Substitutions in an antibody Fv directed against a bacterial DUF4325 domain-containing protein

The target was a DUF4325 domain-containing protein from Bacteria, with the sequence: MHIRFSTLGKHLSTRRDGAVMREKIARGIEEKQWIELDFDGVEVISNSFADECFAKLMFDYDLPTVKSSTTFKNASPFIKAVIANSFKERLHTMHMA

The starting Fv, its heavy (H:) and light (L:) chains each numbered sequentially, was: VH: QVQLVQSGAEVKKPGSSVKVSCKTSGGTFSNSTINWVRQAPGQGPEWMGRVIIYFGFANYAQKFQGRITITADKSTSTAYMELSSLTSEDTAIYYCARGPRRSHSRLREYWGQGTLVTVSS VL: QSVLTQPPSASGTPGQRVTISCSGSSSDNIFRRVNWYQHLPGTAPKLLMSSYSSRISGVPARFSGSKSGTSASLAISGLRSEDEADYYCASFATVTDVWVFGGGTKLTVL

This is the structural model for those sequences.
């Protein structure tokens, strides 16, 4: 499965778009597919999009399952950092509760 | 054996609030989702909201947004649902249900015995 | 608002196979997973099937679930009198992050 985030534009910013794309990723995980997350043509990702699209996958799947099912392609260091921080923030909330 | 024990039946006046408890035993509470579902007389089930214990995340059906709060206490393995501004339309049996966090599972969903809440003047 | 549509009733004779459908409104909903519940009066609903076709532990094999396009189906083969109940589908509406129950199907065993 190949997911091109540039179909949403250069800036990945809304929770609505994040939720739609999370559904595609979740479908691929359920179908046991290898999922390529392609950021070619993407310049910016917001914290809200990263949380909604990626970190919220942990609501249904363990982090090892998410990591083993997905790979990032053409993601800048900035995009990778924002995504990594979204997972960190959700896991930090677990420790505070 | 997983068990869910709810607080007892309540009679409430319109405009008041109710807080129903759901104490769980057995299994792993922190790796659970607790759903709240009610059933009014002669009607089908209605999902009210949930809490994902692992993340301390709760969300609600829009119909109840603003008057429902769902919480969990990991130290007592107890979930709570509080509903405010009660009307006679809120008269129902209220259930808590515990399922696994993972959505694709063959695991059982465990239900509490139900709590009758009657709202009458 | 998400809506799951079921036929209000279904019937069959003992030994027959019966199916109950569940379909989502096409508007703003992305339904990914359909659960099936059996509901007997005076009891809590019982989960039979998760994610369309995953039969819950302890549920008889004569219960099965399937997906076809935008709809889901519950099938009961070898129908028995104790299968007379209300049956509900439920699904997760991804955009709004809520679970929705269908209107229910009253199954009568003739």
């Amino acid at each position: 499965m190949h997911i091109r985030f540039s179909t949403l534009g250069k800036h990945l910013s809304t929770r609505r778009d994040g939720a739609v794309m999370r559904e595609k990723i979740a479908r691929g995980i359920e179908e046991k597919q290898w999922i390529e997350l392609d950021f070619d043509g993407v310049e910016v990702i917001s914290n809200s999009f990263a949380d909604e699209c990626f970190a919220k996958l942990m609501f249904d799947y363990d982090l090892p399952t998410v990591k083993s099912s997905t790979t990032f392609k053409n993601a800048s260091p900035f995009i990778k950092a924002v995504i990594a921080n979204s997972f960190k923030e959700r896991l930090h909330t677990m420790h505070m509760a | 054996q997983v068990q869910l024990v709810q607080s007892g039946a309540e009679v409430k006046k319109p405009g008041s609030s109710v807080k129903v408890s759901c104490k769980t035993s057995g299994g792993t509470f922190s790796n659970s989702t607790i759903n709240w579902v009610r059933q009014a007389p002669g009607q089908g089930p209605e999902w009210m909201g949930r809490v994902i214990i692992y993340f301390g995340f709760a969300n609600y059906a829009q119909k109840f947004q603003g008057r429902i709060t769902i919480t969990a206490d990991k130290s007592t393995s107890t979930a709570y649902m509080e509903l405010s501004s009660l009307t006679s339309e809120d008269t129902a049996i209220y259930y808590c249900a515990r399922g696994p966090r993972r959505s694709h599972s063959r695991l059982r969903e465990y239900w509490g015995q139900g709590t009758l809440v009657t709202v009458s003047s | 608002q998400s809506v799951l549509t079921q036929p209000p009733s279904a019937s069959g004779t003992p030994g027959q196979r019966v199916t109950i459908s569940c379909s989502g409104s096409s508007s703003d909903n992305i339904f990914r997973r359909v659960n099936w519940y059996q509901h007997l009066p005076g009891t809590a609903p019982k989960l039979l099937m998760s994610s369309y076709s995953s039969r819950i532990s302890g549920v008889p094999a004569r219960f099965s679930g399937s997906k076809s396009g935008t709809s889901a189906s519950l099938a009961i083969s070898g129908l028995r009198s104790e299968d007379e109940a209300d049956y509900y589908c439920a699904s997760f509406a991804t955009v709004t992050d809520v679970w929705v129950f269908g209107g229910g199907t009253k199954l009568t065993v003739l």

All structures and binding outcomes described here came from computational prediction, and none was measured.

(1) The first design carried H:p.Phe57Leu + H:p.Arg101Val. H:Phe57, in CDR-H2, had rested against the target's Phe59 (target residues take no prefix). H:Arg101, in CDR-H3, had formed a hydrogen bond to the Met58 backbone and a salt bridge with Asp62. The design was predicted to bind much more weakly than the parent sequence, which was retained. The model could not place it reliably on the target. Valine can supply neither of arginine's polar interactions, a plausible cause, although the leucine may have contributed.

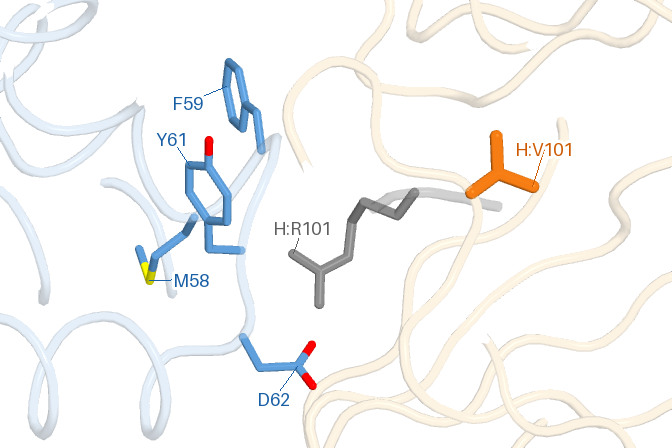
H:p.Arg101Val beside Met58, Phe59, Tyr61 and Asp62, with the old side chain in gray, the new one in orange and target residues in blue. Each close-up shows one of several predicted models, with close polar atoms joined by dashes; the text follows the consensus of the predictions, so the two can differ.

(2) In L:p.Arg33Lys + L:p.Val95Thr, the replaced residues had only grazed the target, L:Arg33 (CDR-L1) at Asp60 and L:Val95 (CDR-L3) at Arg16. This pair was predicted to be severely damaging and was discarded. No dependable binding geometry emerged. Lysine preserves the charge and threonine the shape, and such faint original contacts did not explain the size of the loss.

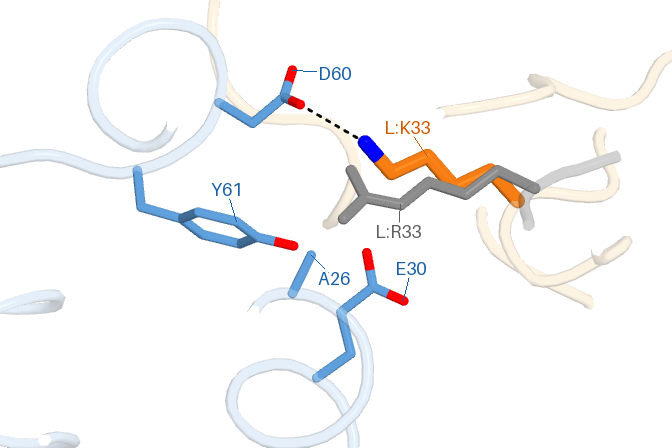
L:p.Arg33Lys with the target's Ala26, Glu30, Asp60 and Tyr61.

(3) H:p.Ile52Met + H:p.Arg101Tyr altered a CDR-H2 residue that lay against Phe59, along with the arginine linking Met58 and Asp62. The substitutions were predicted to diminish binding sharply, so the parent sequence stood. The arrangement of the complex was uncertain. Tyrosine can donate a hydrogen bond but has no positive charge for Asp62, and flexible methionine may have supported Phe59 less well than branched isoleucine.

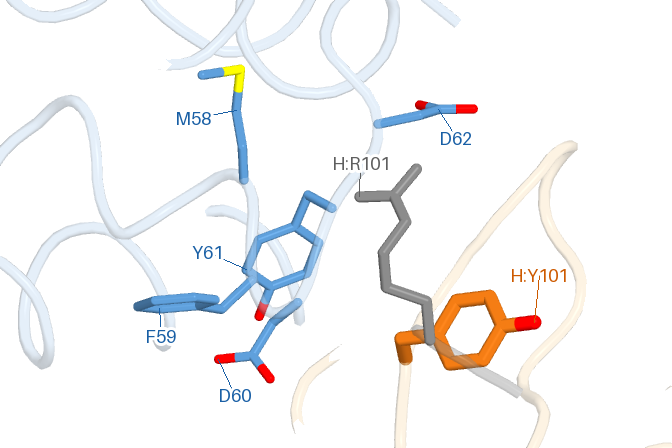
H:p.Arg101Tyr alongside the target segment from Met58 to Asp62.

(4) H:p.Ile52Val + H:p.Phe55Tyr changed two CDR-H2 residues. Both had touched Phe59, and H:Phe55 had also reached Met58 and Arg90. Together they were predicted to destabilize the complex, and neither was kept. Without a trustworthy placement, the reason could only be inferred: valine removes a carbon from the contact with Phe59, while tyrosine brings a hydroxyl into largely nonpolar surroundings.

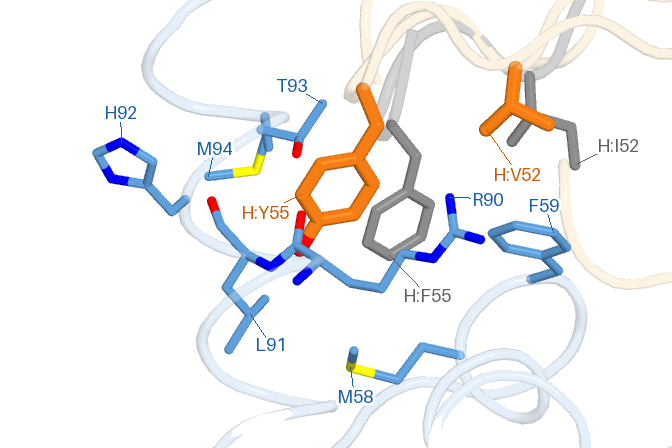
H:p.Ile52Val + H:p.Phe55Tyr, overlaid on the parent's pose, near Met58, Phe59, Arg90 and Met94.

(5) The next design combined H:p.Ile52Gly + L:p.Thr94Trp. H:Ile52 had contacted Phe59, whereas L:Thr94, in CDR-L3, had sat against Glu23 and hydrogen-bonded to it. Much weaker binding was predicted, and the design was set aside. Its position on the target was unresolved. Glycine offers Phe59 no side chain, and tryptophan puts a bulky ring in place of a small hydroxyl donor; either could have been costly.

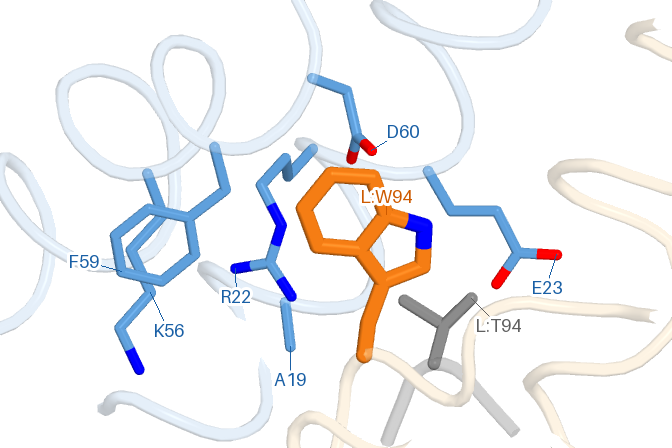
L:p.Thr94Trp among the target's Ala19, Arg22, Glu23 and Lys56.

(6) H:p.Phe57Leu + H:p.His104Phe replaced one ring touching Phe59 and another, in CDR-H3, touching Glu30. The combination was predicted to be damaging, leaving the parent sequence in place. The model found no convincing orientation. A large nonpolar ring may be a poor neighbor for the Glu30 carboxylate, but the leucine had now appeared in two weaker designs and could not be excluded.

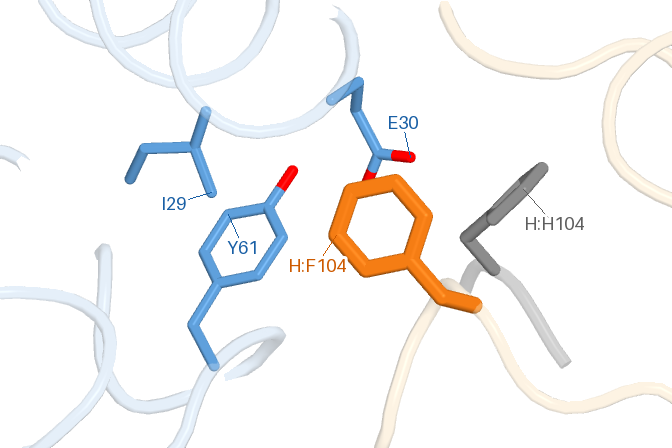
H:p.His104Phe, superimposed on the parent's pose, beside Ile29, Glu30 and Tyr61.

(7) H:p.Phe57Val + L:p.Arg33Ala shortened the side chains that had leaned on Phe59 and brushed Asp60, respectively. These substitutions were predicted to be tolerated, with essentially no change in binding, and were not adopted. H:Val57 still met Phe59, while L:Ala33 had no persistent target contact. Apparently neither an aromatic ring at H:57 nor a positive charge at L:33 was essential, which cast more suspicion on the partner substitutions in designs 1, 2 and 6.

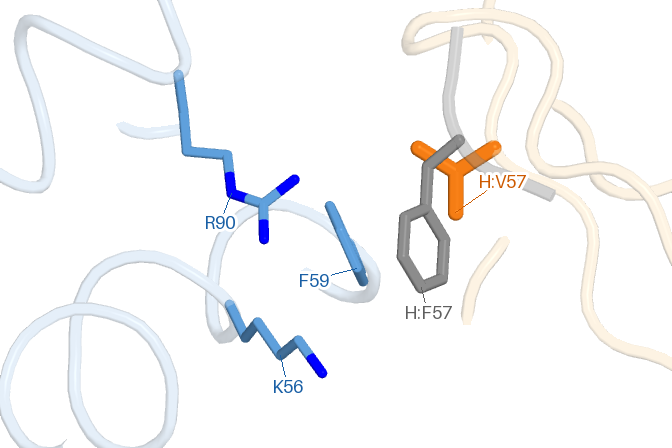
H:p.Phe57Val with the target's Lys56, Phe59 and Arg90.

(8) H:p.Ile52Val + H:p.Tyr54Phe trimmed a methyl group from the isoleucine next to Phe59 and a hydroxyl from the CDR-H2 tyrosine next to Met94. The design was predicted to bind more weakly and was dropped. It could not be positioned with confidence. Because it shared the valine with design 4, a need for isoleucine's exact shape was the simplest interpretation, though the valine was never tested alone.

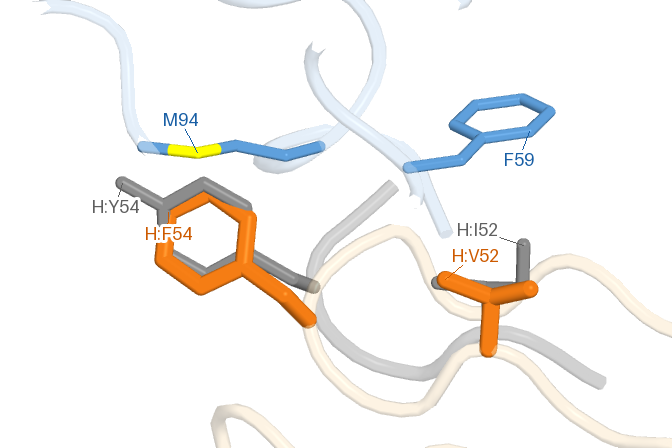
H:p.Ile52Val + H:p.Tyr54Phe facing Phe59 and Met94.

(9) In H:p.Phe55Trp + L:p.Thr94Lys, the original phenylalanine had spanned Met58, Phe59 and Arg90, and the threonine had hydrogen-bonded to Glu23. The pair was predicted to destabilize the complex considerably and was not carried forward. No reliable interface was obtained. Tryptophan may have been too large for its site, and lysine, despite a charge complementary to Glu23, may have been too long to reproduce threonine's close contact.

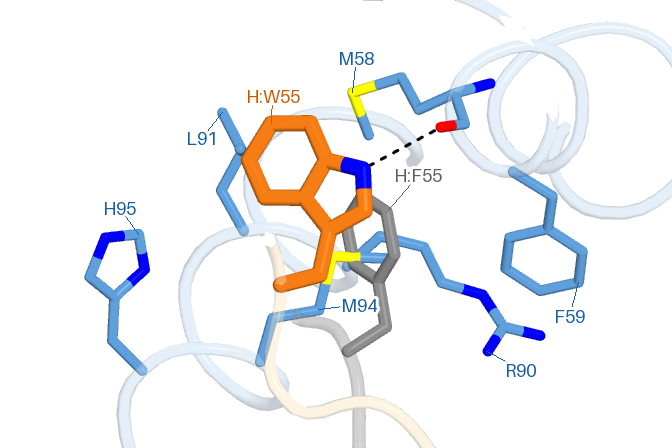
H:p.Phe55Trp amid Met58, Phe59, Arg90 and Met94.

(10) H:p.Arg101Ala + L:p.Ile30Asn removed the arginine that engaged Met58 and Asp62 and a CDR-L1 isoleucine that lay along Glu23. The change was predicted to diminish binding greatly, and the parent sequence remained. The binding mode was left undefined. Loss of the arginine's polar bonds again offered a likely reason, although asparagine also gave up nonpolar surface beside Glu23.

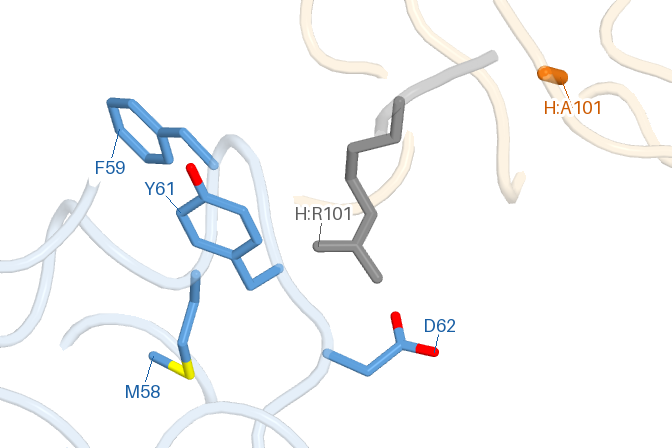
H:p.Arg101Ala, placed on the parent's pose, near Met58, Phe59, Tyr61 and Asp62.

(11) H:p.Tyr54Leu + L:p.Asp97Lys involved the tyrosine adjoining Met94 and an aspartate in CDR-L3. L:Asp97 had formed salt bridges with Arg22 and Lys56 while lying near the like-charged Glu52. The design was predicted to be damaging and was rejected. Its contacts could not be assigned reliably. Charge reversal probably turned two attractions into repulsions, outweighing any relief near Glu52, whereas leucine seemed a reasonable chemical match for methionine.

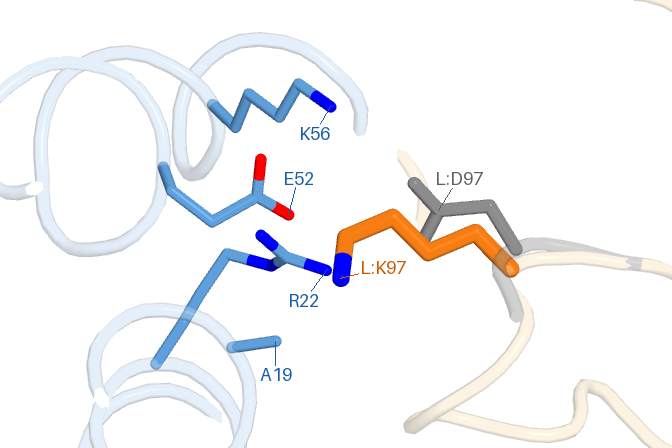
L:p.Asp97Lys, overlaid on the parent's pose, with Ala19, Arg22, Glu52 and Lys56.

(12) H:p.Ile52Trp + L:p.Arg33Tyr introduced aromatic rings where the parent sequence had contacted Phe59 and, marginally, Asp60. Binding was predicted to be far weaker, and both substitutions were abandoned. The model did not settle on a credible complex. Tryptophan may have crowded Phe59, consistent with the poor showing of every other H:52 replacement, though tyrosine's bulk could also have mattered.

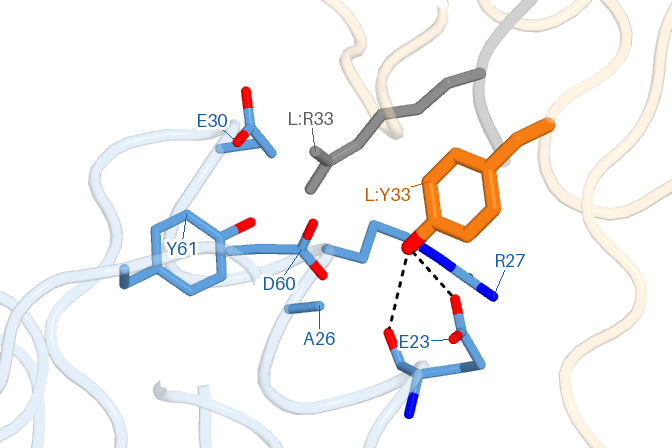
L:p.Arg33Tyr near Ala26, Arg27, Glu30, Asp60 and Tyr61.

(13) H:p.Arg101Leu + L:p.Asp97Glu altered two salt-bridging residues, the partner of Asp62 and the partner of Arg22 and Lys56. The pair was predicted to diminish binding and was not retained. The docking geometry was again doubtful. Leucine cannot pair with Asp62, and glutamate, although still negative, might have shifted the carboxylate away from its partners or toward Glu52.

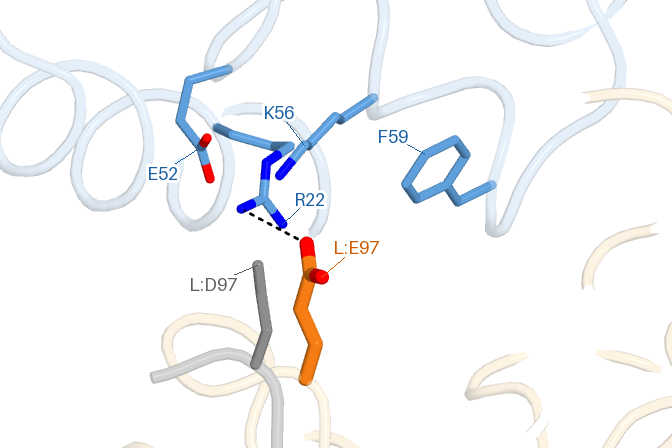
L:p.Asp97Glu with Arg22, Glu52, Lys56 and Phe59.

(14) H:p.Phe57Tyr + L:p.Val95Leu enlarged the residue resting on Phe59 and the one just reaching Arg16. This design was predicted to be advantageous and became the parent sequence. H:Tyr57 preserved the Phe59 contact, and L:Leu95 lay more fully against Arg16. Leucine's extra reach plausibly added nonpolar contact with that helix, and H:57 appeared to have room for a hydroxyl, but the two contributions could not be separated.

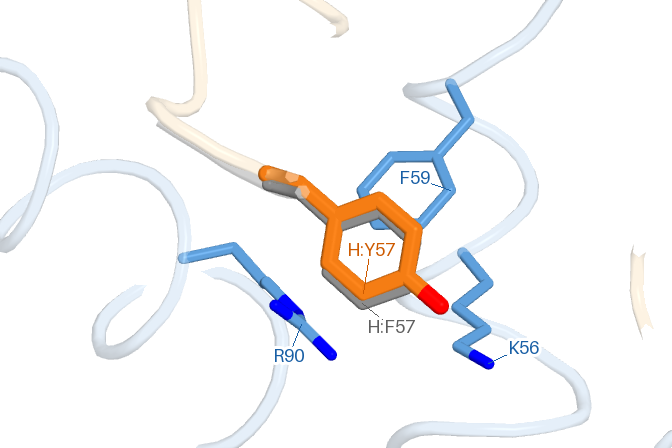
H:p.Phe57Tyr beside Lys56, Phe59 and Arg90.

(15) H:p.Arg101Asn + H:p.Arg102Lys replaced adjacent CDR-H3 arginines. H:Arg101 had bonded to Met58 and Asp62; H:Arg102, initially salt-bridged to Asp62, only skimmed Asp60 in the current parent sequence. The design was predicted to bind more weakly, and design 14 was kept. H:Asn101 made only slight contact with Asp60, and H:Lys102 glanced off Asp60, Tyr61 and Asp62. The loss of the hydrogen bond and salt bridge suggested that H:101 needed both length and charge.

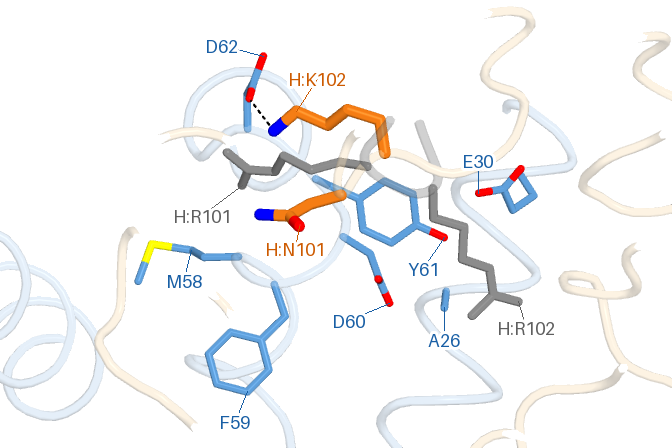
H:p.Arg101Asn + H:p.Arg102Lys along the target stretch from Met58 to Asp62.

(16) In H:p.Tyr54Leu + H:p.Ser103Val, the tyrosine had lain against Met94 and the CDR-H3 serine had scarcely reached Asp60. The substitutions were predicted to boost binding substantially, and both entered the parent sequence. H:Leu54 maintained the Met94 contact. H:Val103 nestled against Asp60 and Tyr61, its backbone hydrogen-bonding to that of Asp60, and L:Leu95 gained contact with Val20. Branched valine may have favored an extended backbone suited to this pairing, though its effect was not isolated. The leucine's presence here also pointed to the charge reversal as the liability in design 11.

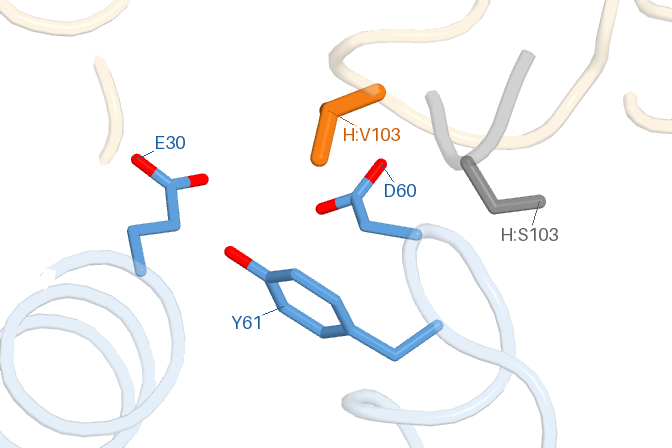
H:p.Ser103Val with Glu30, Asp60 and Tyr61, the earlier binder superimposed on the new pose.

(17) H:p.His104Gly + L:p.Ser54Lys removed a histidine that by now both touched and hydrogen-bonded to Glu30, and replaced a CDR-L2 serine with no lasting target contact. The pair was predicted to stabilize the complex and was carried forward. Neither new residue engaged the target consistently, and H:Tyr57 lost a packing contact with Lys56, so the contacts did not account for the gain. Glycine might have let CDR-H3 relax, or lysine might have added long-range attraction to nearby acidic residues.

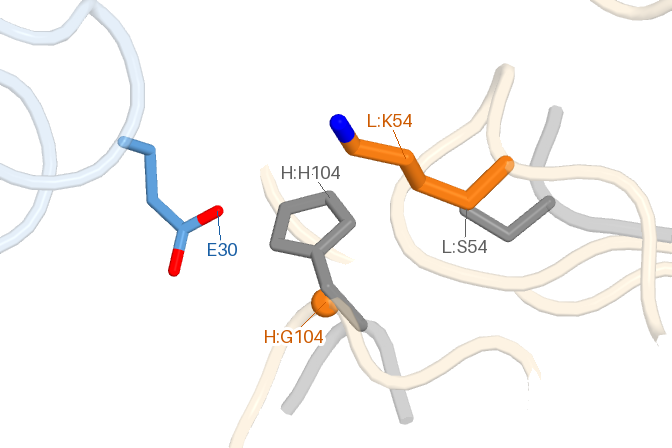
H:p.His104Gly + L:p.Ser54Lys, shown with the target's Glu30.

Design 17 was the best overall, predicted to bind far more tightly than the starting Fv through a confidently modelled interface. It carried H:p.Tyr54Leu + H:p.Phe57Tyr + H:p.Ser103Val + H:p.His104Gly + L:p.Ser54Lys + L:p.Val95Leu, giving the sequence: VH: QVQLVQSGAEVKKPGSSVKVSCKTSGGTFSNSTINWVRQAPGQGPEWMGRVIILFGYANYAQKFQGRITITADKSTSTAYMELSSLTSEDTAIYYCARGPRRVGSRLREYWGQGTLVTVSS VL: QSVLTQPPSASGTPGQRVTISCSGSSSDNIFRRVNWYQHLPGTAPKLLMSSYSKRISGVPARFSGSKSGTSASLAISGLRSEDEADYYCASFATLTDVWVFGGGTKLTVL

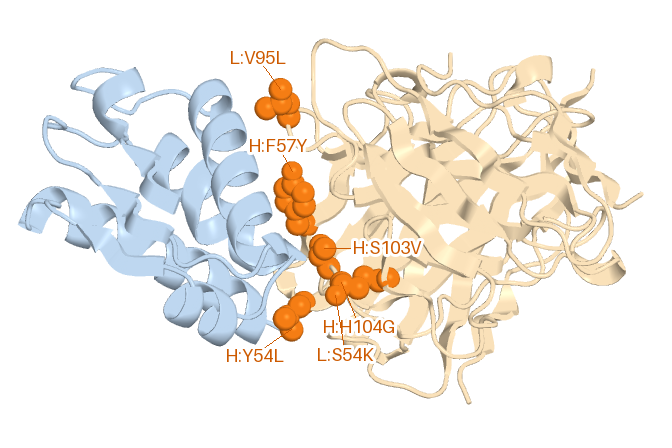
The complete final complex, with the target in pale blue, the binder in pale orange and side chains that differ from the start as orange spheres.

Because substitutions were always paired, preferences at single positions remained inferences. The predictions favored nonpolar side chains over the target's Met58, Phe59 and Met94: isoleucine at H:52, phenylalanine at H:55, leucine at H:54 and tyrosine at H:57, which in the final model also hydrogen-bonded to Lys56. Along Asp60, Tyr61 and Asp62, they favored a long cationic side chain at H:101, bridging Asp62 and the target backbone, and a compact valine at H:103. H:Arg102 and L:Arg33 supplied further salt bridges to Asp62 and Asp60.

On the helix bearing Glu23, the favored arrangement placed the positive charge of L:Arg32 and the small hydroxyl donor L:Thr94 at that glutamate, with L:Leu95 covering Ala19 and Val20. Arg22 and Lys56 were best served by a short acidic residue, L:Asp97, while contact with Glu30 appeared dispensable. The predictions argued against replacing H:Ile52 or H:Arg101, enlarging H:Phe55 or L:Thr94, placing a bulky nonpolar ring at H:104, and lengthening L:Asp97 or reversing its charge.